# Antibody Fv edits against Intracellular protease 1

Target, Intracellular protease 1: MKKVMILIENLFDEQELIYPYHRLREDFEVVLVGSKKDEAYKSKAGFSLKSDLASEEINPEEYEALFIPGGFSPDYMRRTEATVNLVKMFIKTGKPVAAICHGPWMLASADAIKDKEVTSFFSIKNDMIHAGGIWIDKEVVVSDNILTSRNPGDLPALMKKIVEMI

Starting antibody Fv, heavy chain (HC) then light chain (LC), each numbered sequentially from its own first residue: VH: QVQLQQPGAELVQPGTSVRLSCKASGYTFTEYFMHWVKQRPGQGLEWIGEIYPPLGYANYNEKFKTKATLTVDKSSSTAYMQLSSLTSEDSAVYYCTRELSVTNYFAYWGQGTLVTVSA VL: DIQMTQSPASLSASVGETVTITCRASGNIYKSLAWYQQKQGKSPQLLVYNAKRLADGVPSRFSGSESGTQYSLKINSLQPEDFGSYYCQHHRRLPLTFGSGTKLELK

Co-folded model of the target and the binder:
């Protein structure tokens, strides 16, 4: 069974982690990857979920996709050098990478969006532009192997698209 | 100004190994993947592999997986490629090259090292 | 693995002419296509990435285009410095592969 990753950190958006988690489990083995192994992280609403592995343990060759949920959690993710390195390494494989809401902050930190069409939650539009991206107001923006979306309302379209690309 | 400095030539004997160097300057060595590309005379270009300097994480073209070993020395900002069990098929120009960003296309190239495997 | 089929293998043209070189990918590369110029005895130089984006310092007489899995490099009004070899390369996923090259020679 193919394996896929979802990043996890404190203050994740419940909808943007939990829905992709269970949707992807329909077809794939899903591994939750945090800054630390077996660490409990709390969502914005206080829901707790444990990571399976730490970013530093990941061999990108073993995985078929990477999903980056939003909330405020990408701000915590980008403080962890191992997590930024993982995003960089995985983008280089050409396998699907999806980021929703504030998740595109991780793509900016990985220096992965220069001259690419992307979207995000509206409040970080200027961050994407200053990172060199071309911001588009659409529910799913696909550039090469990178998929981006704006908010939880976009999740059905985003998840349909990423599953098709795996 | 980004520069990738390679020695011009290496003359080597069949069955031996050689380690090619690529000294980087003008940028933060640990922020970018380094790639290696082979070009035989009259032949096209072949991607050998890449290495991410902070971790020493390398990915190889399957064709070269047992031929080439990529390493780095972060303190000297130098990437290395060791070619093992040399044959005449390994006589070529070998380039180190750096991608523009996290992108898999190559904006900066070394001058290349001509490896000649003498009979 | 994705293979790149490049044509023509060689091309003769005069200064001032317009030429087109093509590459076909064996699968969908989603516009992840670069073009390089290599002059005799020199390293390759990046001309185009993402199918159409000119690298810094590349003259506007160079342009890239795509249709499906076919990609083209067009050189309008050839200059003397444009003669040399041209290679395409997909940057979609590993392994990265190059086209076989096109040698552009002065007629």

Every structure and every outcome described here was computed; none was measured in an assay.

1. The first design made two edits to the starting antibody, the first incumbent: HC Y52V/P54L, both in CDR-H2. Tyr52 hydrogen-bonded to the target's Asn85 and packed on Asn85, Lys88 and Met89, while Pro54 had no steady contact with the target. The modelled interaction got much weaker, and the incumbent stayed. Neither new residue was placed with confidence, so there are no new contacts to read. Valine is smaller than tyrosine and has no hydroxyl, which may explain much of the loss, but the two edits came together and the blame can't be divided.

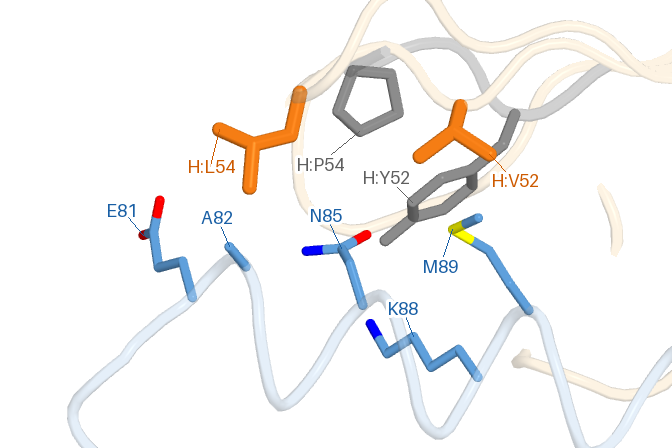
Close-up of HC Y52V/P54L with the target's Glu81, Ala82, Asn85, Lys88 and Met89; the old side chains are gray, the new ones orange and the target's residues blue. Each close-up shows one of several predicted models, with close polar atoms joined by dashes; the text counts only contacts that most of the models share.

2. Next came LC Y49R, a framework edit in the incumbent. Tyr49 hydrogen-bonded to the target's Asp115. Predicted binding was essentially unchanged, so the edit was not carried forward. Arg49 formed a salt bridge with Asp115, while elsewhere HC Asn104 lost its hydrogen bond to the backbone of the target's Lys92. A positive side chain suits an acidic partner, but here it probably just replaced one polar contact with another.

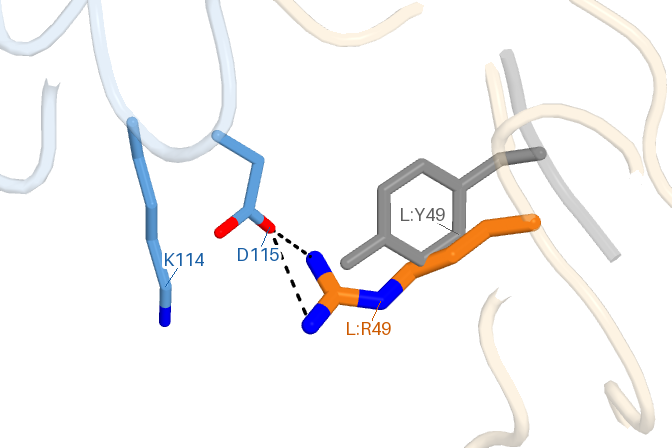
Close-up of LC Y49R with the target's Lys114 and Asp115.

3. This design paired HC F33Q/V102Y, in CDR-H1 and CDR-H3. In the incumbent, Phe33 packed on the target's Met89 and Lys92, and Val102 on Lys88, Ile91 and Lys92. The pair was predicted to weaken binding severely, and the incumbent stood. Neither replacement had a reliable modelled position. Glutamine gives up an aromatic, greasy surface and tyrosine is much bulkier than valine; either change could have done the damage, and this design doesn't separate them.

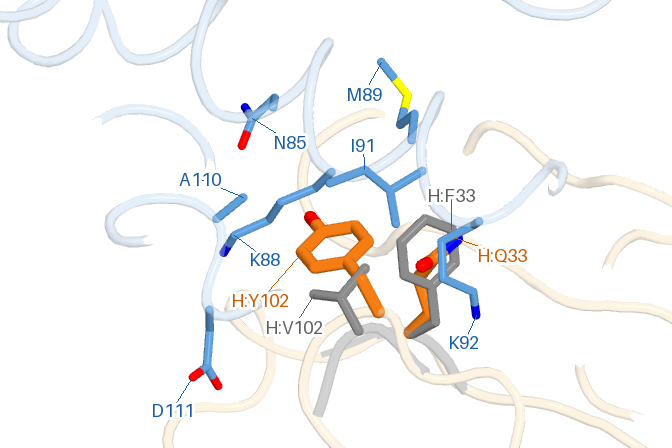
Close-up of HC F33Q/V102Y, laid onto the earlier design's pose, with the target's Asn85, Lys88, Met89, Ile91, Lys92, Ala110 and Asp111.

4. Two CDR-H3 edits were combined here: HC E99D/S101H. Glu99 formed a salt bridge with the target's Lys92 and packed against it; Ser101 only grazed Asp111. Predicted binding was reduced, and the incumbent was kept. The model gave no dependable placement for Asp99 or His101, so the contacts don't explain the result. Aspartate keeps the negative charge on a shorter side chain, and histidine is larger than serine, but the share of each edit is unknown.

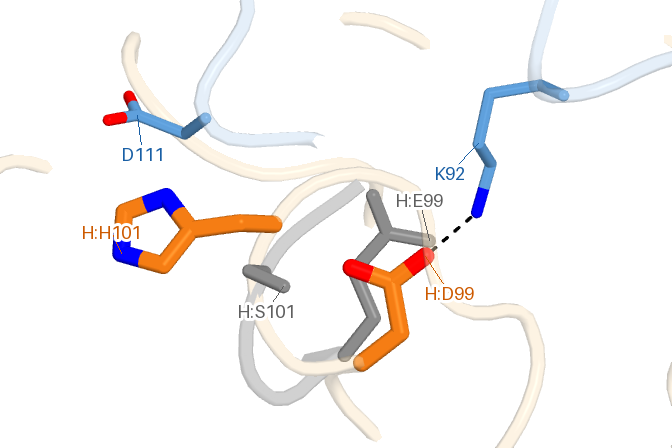
Close-up of HC E99D/S101H with the target's Lys92 and Asp111.

5. HC Y57V was a single edit in CDR-H2. Tyr57 packed on the target's Pro60 and Met89. The modelled interaction became weaker, leaving the incumbent in place. Val57 still packed on Met89 but no longer on Pro60, and HC Val102 lost its packing on Ile91. The likely reason is size: valine is too small to cover what tyrosine covered.

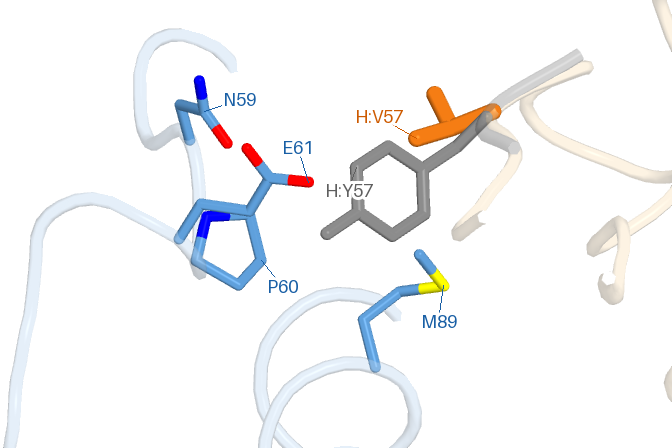
Close-up of HC Y57V with the target's Asn59, Pro60, Glu61 and Met89.

6. The edit LC R92F fell in CDR-L3. Arg92 hydrogen-bonded to the backbone of the target's Gly94, formed a salt bridge with Asp144 and packed on Asn145. Despite all those contacts, predicted binding came out about the same, and the incumbent was retained. Phe92 packed on Asp144 instead. Phenylalanine can't replace the lost charge pairing, and the contacts alone don't show why the loss cost so little.

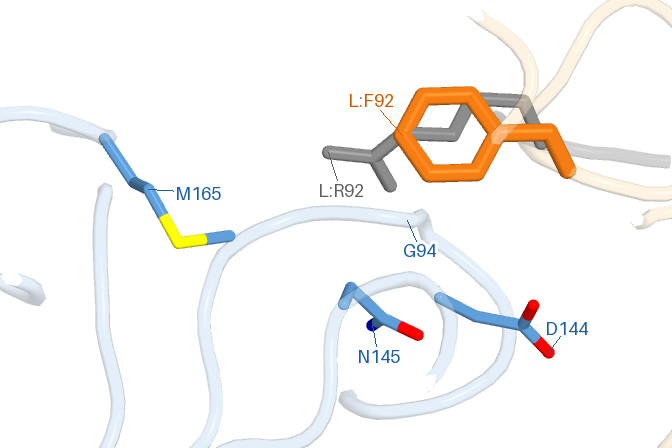
Close-up of LC R92F with the target's Gly94, Asp144, Asn145 and Met165.

7. HC Y57I returned to the CDR-H2 tyrosine that packed on the target's Pro60 and Met89. This edit, too, was predicted to weaken binding, and it was dropped. Ile57 made only slight contact with Met89. Nearby, HC Leu55 no longer packed on Met89, nor HC Glu99 on Lys92. As with valine, an aliphatic side chain smaller than tyrosine probably left part of this surface uncovered.

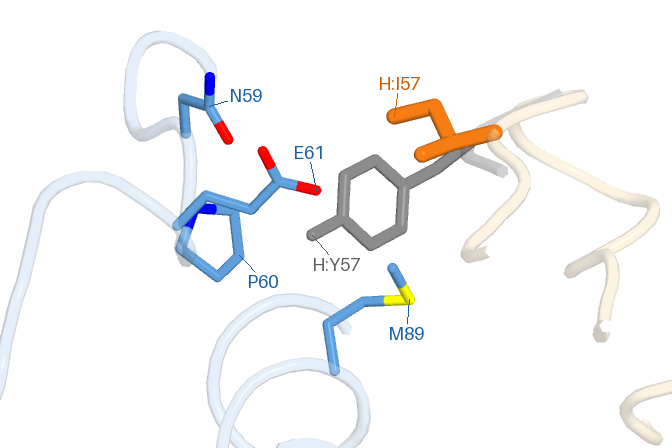
Close-up of HC Y57I with the target's Asn59, Pro60, Glu61 and Met89.

8. HC P54K changed the CDR-H2 proline, which had no steady contact with the target. Predicted binding improved, and this design became the new incumbent. Lys54 formed a salt bridge with the target's Glu81 and a hydrogen bond to Asn85. HC Glu31 also gained a salt bridge with Lys88, though HC Asn104 lost its packing on Lys92. The plausible reason is charge: a positive side chain now faced an acidic residue that proline could not engage.

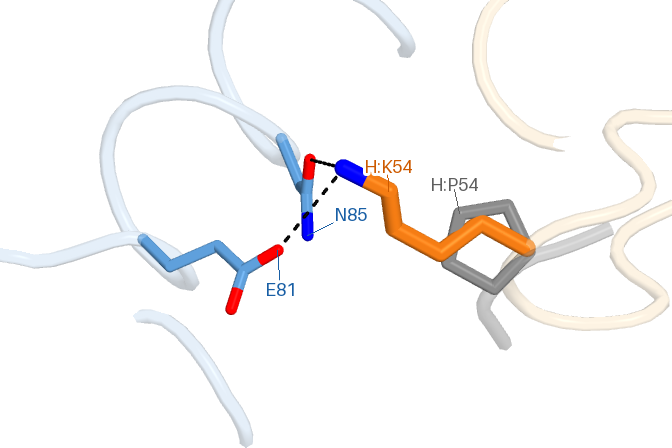
Close-up of HC P54K with the target's Glu81 and Asn85.

9. With Lys54 now carried forward, LC Y49H revisited the framework tyrosine, which hydrogen-bonded to the target's Asp115 and packed on it. The outcome was no real change, so the incumbent remained. His49 had only slight contact with Asp115, while HC Tyr52 gained packing on Lys88. That gain may have offset the loss, though the contacts don't settle it.

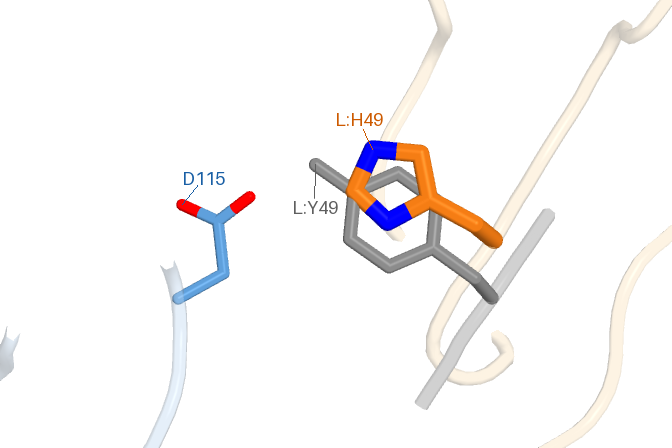
Close-up of LC Y49H with the target's Asp115.

10. HC E99D was then tried alone. Glu99 in the incumbent packed on the target's Lys92 and formed a salt bridge with it. Predicted binding held steady, and the edit was not adopted. Asp99 kept the salt bridge but lost the packing, while HC Ser101 gained packing on Asp111. Keeping the negative charge was probably what mattered. The result also hints that S101H caused more of the earlier loss in design 4, although that pair was tested without Lys54.

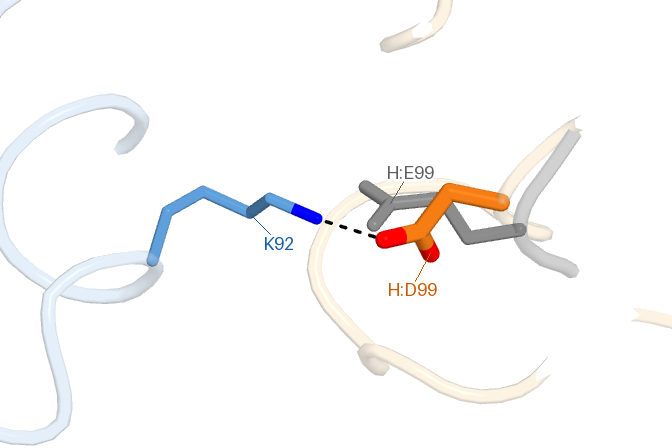
Close-up of HC E99D with the target's Lys92.

11. In CDR-L3, LC L94R replaced a leucine that packed on the target's Thr93. The modelled interaction got much stronger, and this design became the incumbent. Arg94 kept the packing on Thr93 and added a salt bridge with Glu61. Elsewhere, HC Tyr57 gained a hydrogen bond to Glu61, HC Tyr52 packing on Lys88, and HC Val102 packing on Asp111. A positive charge beside an acidic residue is the simplest explanation.

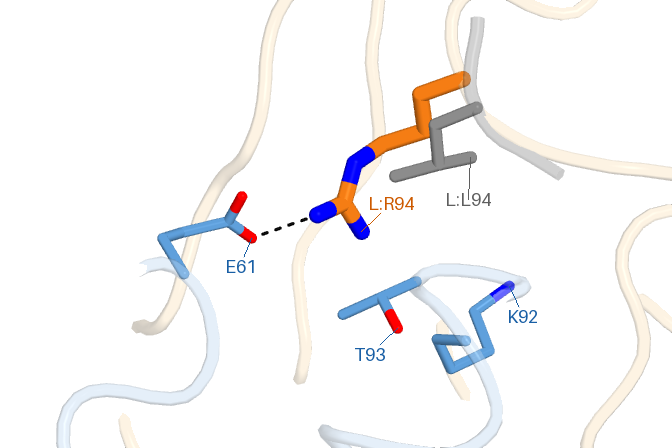
Close-up of LC L94R with the target's Glu61, Lys92 and Thr93.

12. HC F33L tested the CDR-H1 phenylalanine by itself. Phe33 packed on the target's Met89 and Lys92. Binding was predicted to be far weaker, and the incumbent was unaffected. Leu33 had no confident placement. Since leucine is also hydrophobic, greasiness alone seems not to be enough here; the aromatic ring, with its larger flat surface, is probably what the site needs.

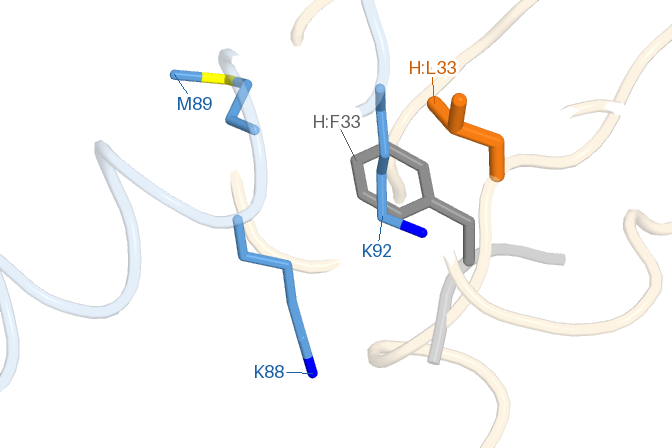
Close-up of HC F33L with the target's Lys88, Met89 and Lys92.

13. HC Y52D put an acidic residue in place of the CDR-H2 tyrosine that hydrogen-bonded to the target's Asn85 and packed on Asn85 and Lys88. A large drop in predicted binding followed, and the incumbent stayed. Asp52 was not placed with confidence. Aspartate is small and lacks an aromatic ring, so any attraction to nearby Lys88 apparently did not make up for the lost tyrosine.

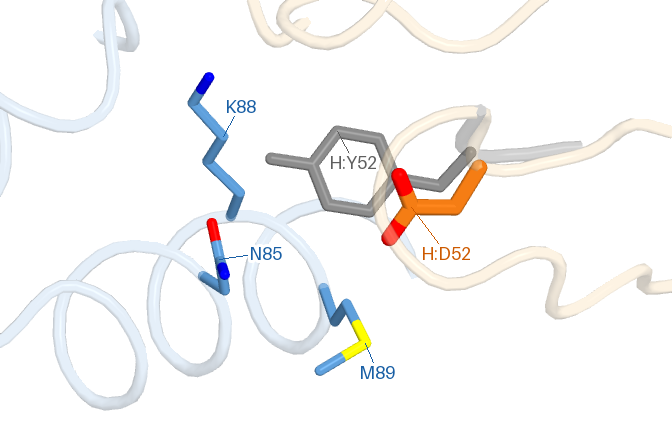
Close-up of HC Y52D, laid onto the earlier design's pose, with the target's Asn85, Lys88 and Met89.

14. This design joined HC S101I in CDR-H3 to LC Y30A in CDR-L1. Ser101 made slight contact with the target's Asp111 and Lys114, and Tyr30 with Asp144. Predicted binding improved, and both edits were carried into the new incumbent. Ile101 packed on Asp111, Ala112 and Lys114; Ala30 still only brushed Asp144. HC Lys54 gained packing on Glu81, but HC Glu99 lost packing on Lys92, and HC Val102 lost it on Ile91 and Asp111. The larger hydrophobic side chain at 101 is a likely contributor, though the pair was never split.

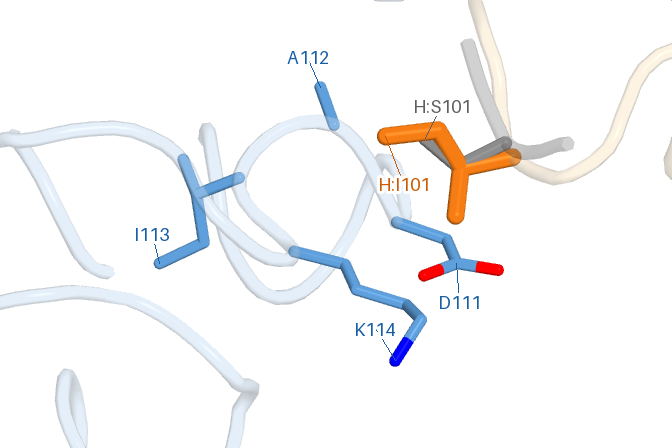
Close-up of HC S101I, from the design that also carried LC Y30A, with the target's Asp111, Ala112, Ile113 and Lys114.

15. LC Y49L was the next edit at the framework tyrosine, which hydrogen-bonded to the target's Asp115 and packed on it. Predicted binding was reduced, so Tyr49 stayed. Leu49 barely met Asp115. HC Lys54 lost packing on Glu81 and HC Leu100 on Lys114, despite new contacts that included a salt bridge between LC Asp56 and Lys114. Leucine has no polar group to offer an acidic residue, unlike tyrosine, arginine or histidine.

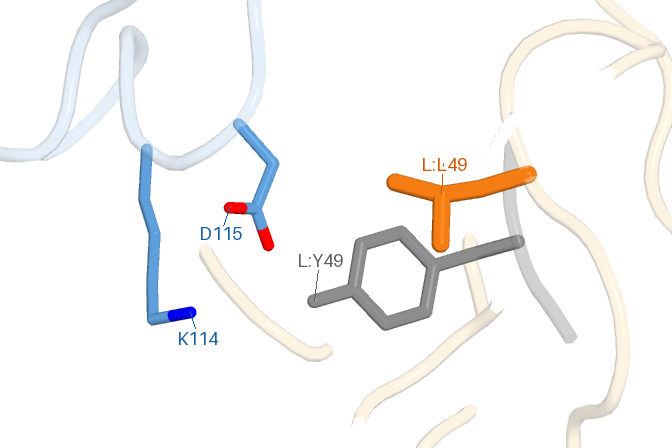
Close-up of LC Y49L with the target's Lys114 and Asp115.

16. HC V102L lengthened a CDR-H3 side chain that packed on the target's Lys88 and Lys92, in a residue whose backbone hydrogen-bonded to the backbone of Asp111. The modelled interaction became far weaker, and the edit was rejected. Leu102 packed on Lys88, Ile91 and Lys92, but the backbone pairing was gone, as were the hydrogen bonds from HC Tyr32 to Asp111 and from the backbone of HC Glu31 to Lys88. The extra bulk may have disturbed a closely fitted loop.

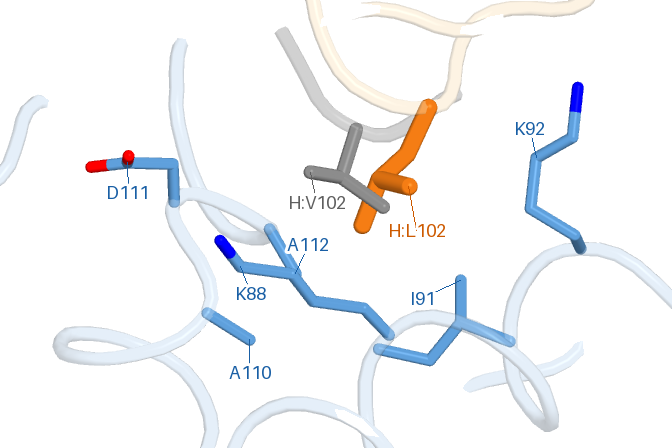
Close-up of HC V102L with the target's Lys88, Ile91, Lys92, Ala110, Asp111 and Ala112.

The best design was therefore number 14, which carries HC P54K/S101I and LC Y30A/L94R. Its predicted binding is far stronger than that of the starting antibody.

Final antibody Fv, heavy chain then light chain: VH: QVQLQQPGAELVQPGTSVRLSCKASGYTFTEYFMHWVKQRPGQGLEWIGEIYPKLGYANYNEKFKTKATLTVDKSSSTAYMQLSSLTSEDSAVYYCTRELIVTNYFAYWGQGTLVTVSA VL: DIQMTQSPASLSASVGETVTITCRASGNIAKSLAWYQQKQGKSPQLLVYNAKRLADGVPSRFSGSESGTQYSLKINSLQPEDFGSYYCQHHRRRPLTFGSGTKLELK

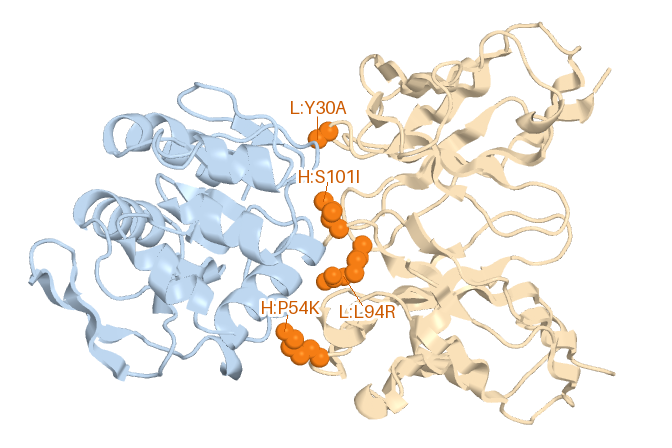
The whole final complex, with the target in pale blue, the binder in pale orange, and the side chains that differ from the start as orange spheres.

**What this target wants from a binder**

The predictions favor a heavy chain that covers the target's helix around Asn85, Lys88, Met89 and Lys92 with well-fitted aromatic side chains. HC Phe33 and Tyr52 look the most demanding: leucine at 33 and aspartate at 52 were each predicted to be very costly on their own. HC Tyr57 also favors its large aromatic side chain, since valine and isoleucine both weakened the modelled interaction. HC Val102 is best left compact, as leucine alone was badly tolerated.

Charge should be matched to the target's own. Positive side chains suit its acidic spots: HC Lys54 beside Glu81 and LC Arg94 beside Glu61 each came with a predicted gain as a single edit. A negative side chain at HC 99 suits Lys92, and aspartate served about as well as glutamate there when tested alone. At LC 49, near Asp115, tyrosine, arginine and histidine were predicted to be about equal while leucine was worse, so a side chain with some polar character is the safer choice. LC Arg92 makes good-looking contacts with Gly94 and Asp144, yet phenylalanine was predicted to do about as well, a reminder that a contact's presence doesn't prove its worth.

At HC 101, isoleucine is a reasonable choice for packing on Asp111, Ala112 and Lys114, with the caution that it was tested only together with LC Y30A. What to avoid, on these predictions, is shrinking the heavy-chain aromatics, adding bulk at HC 102, or leaving the target's acidic residues without a suitable partner.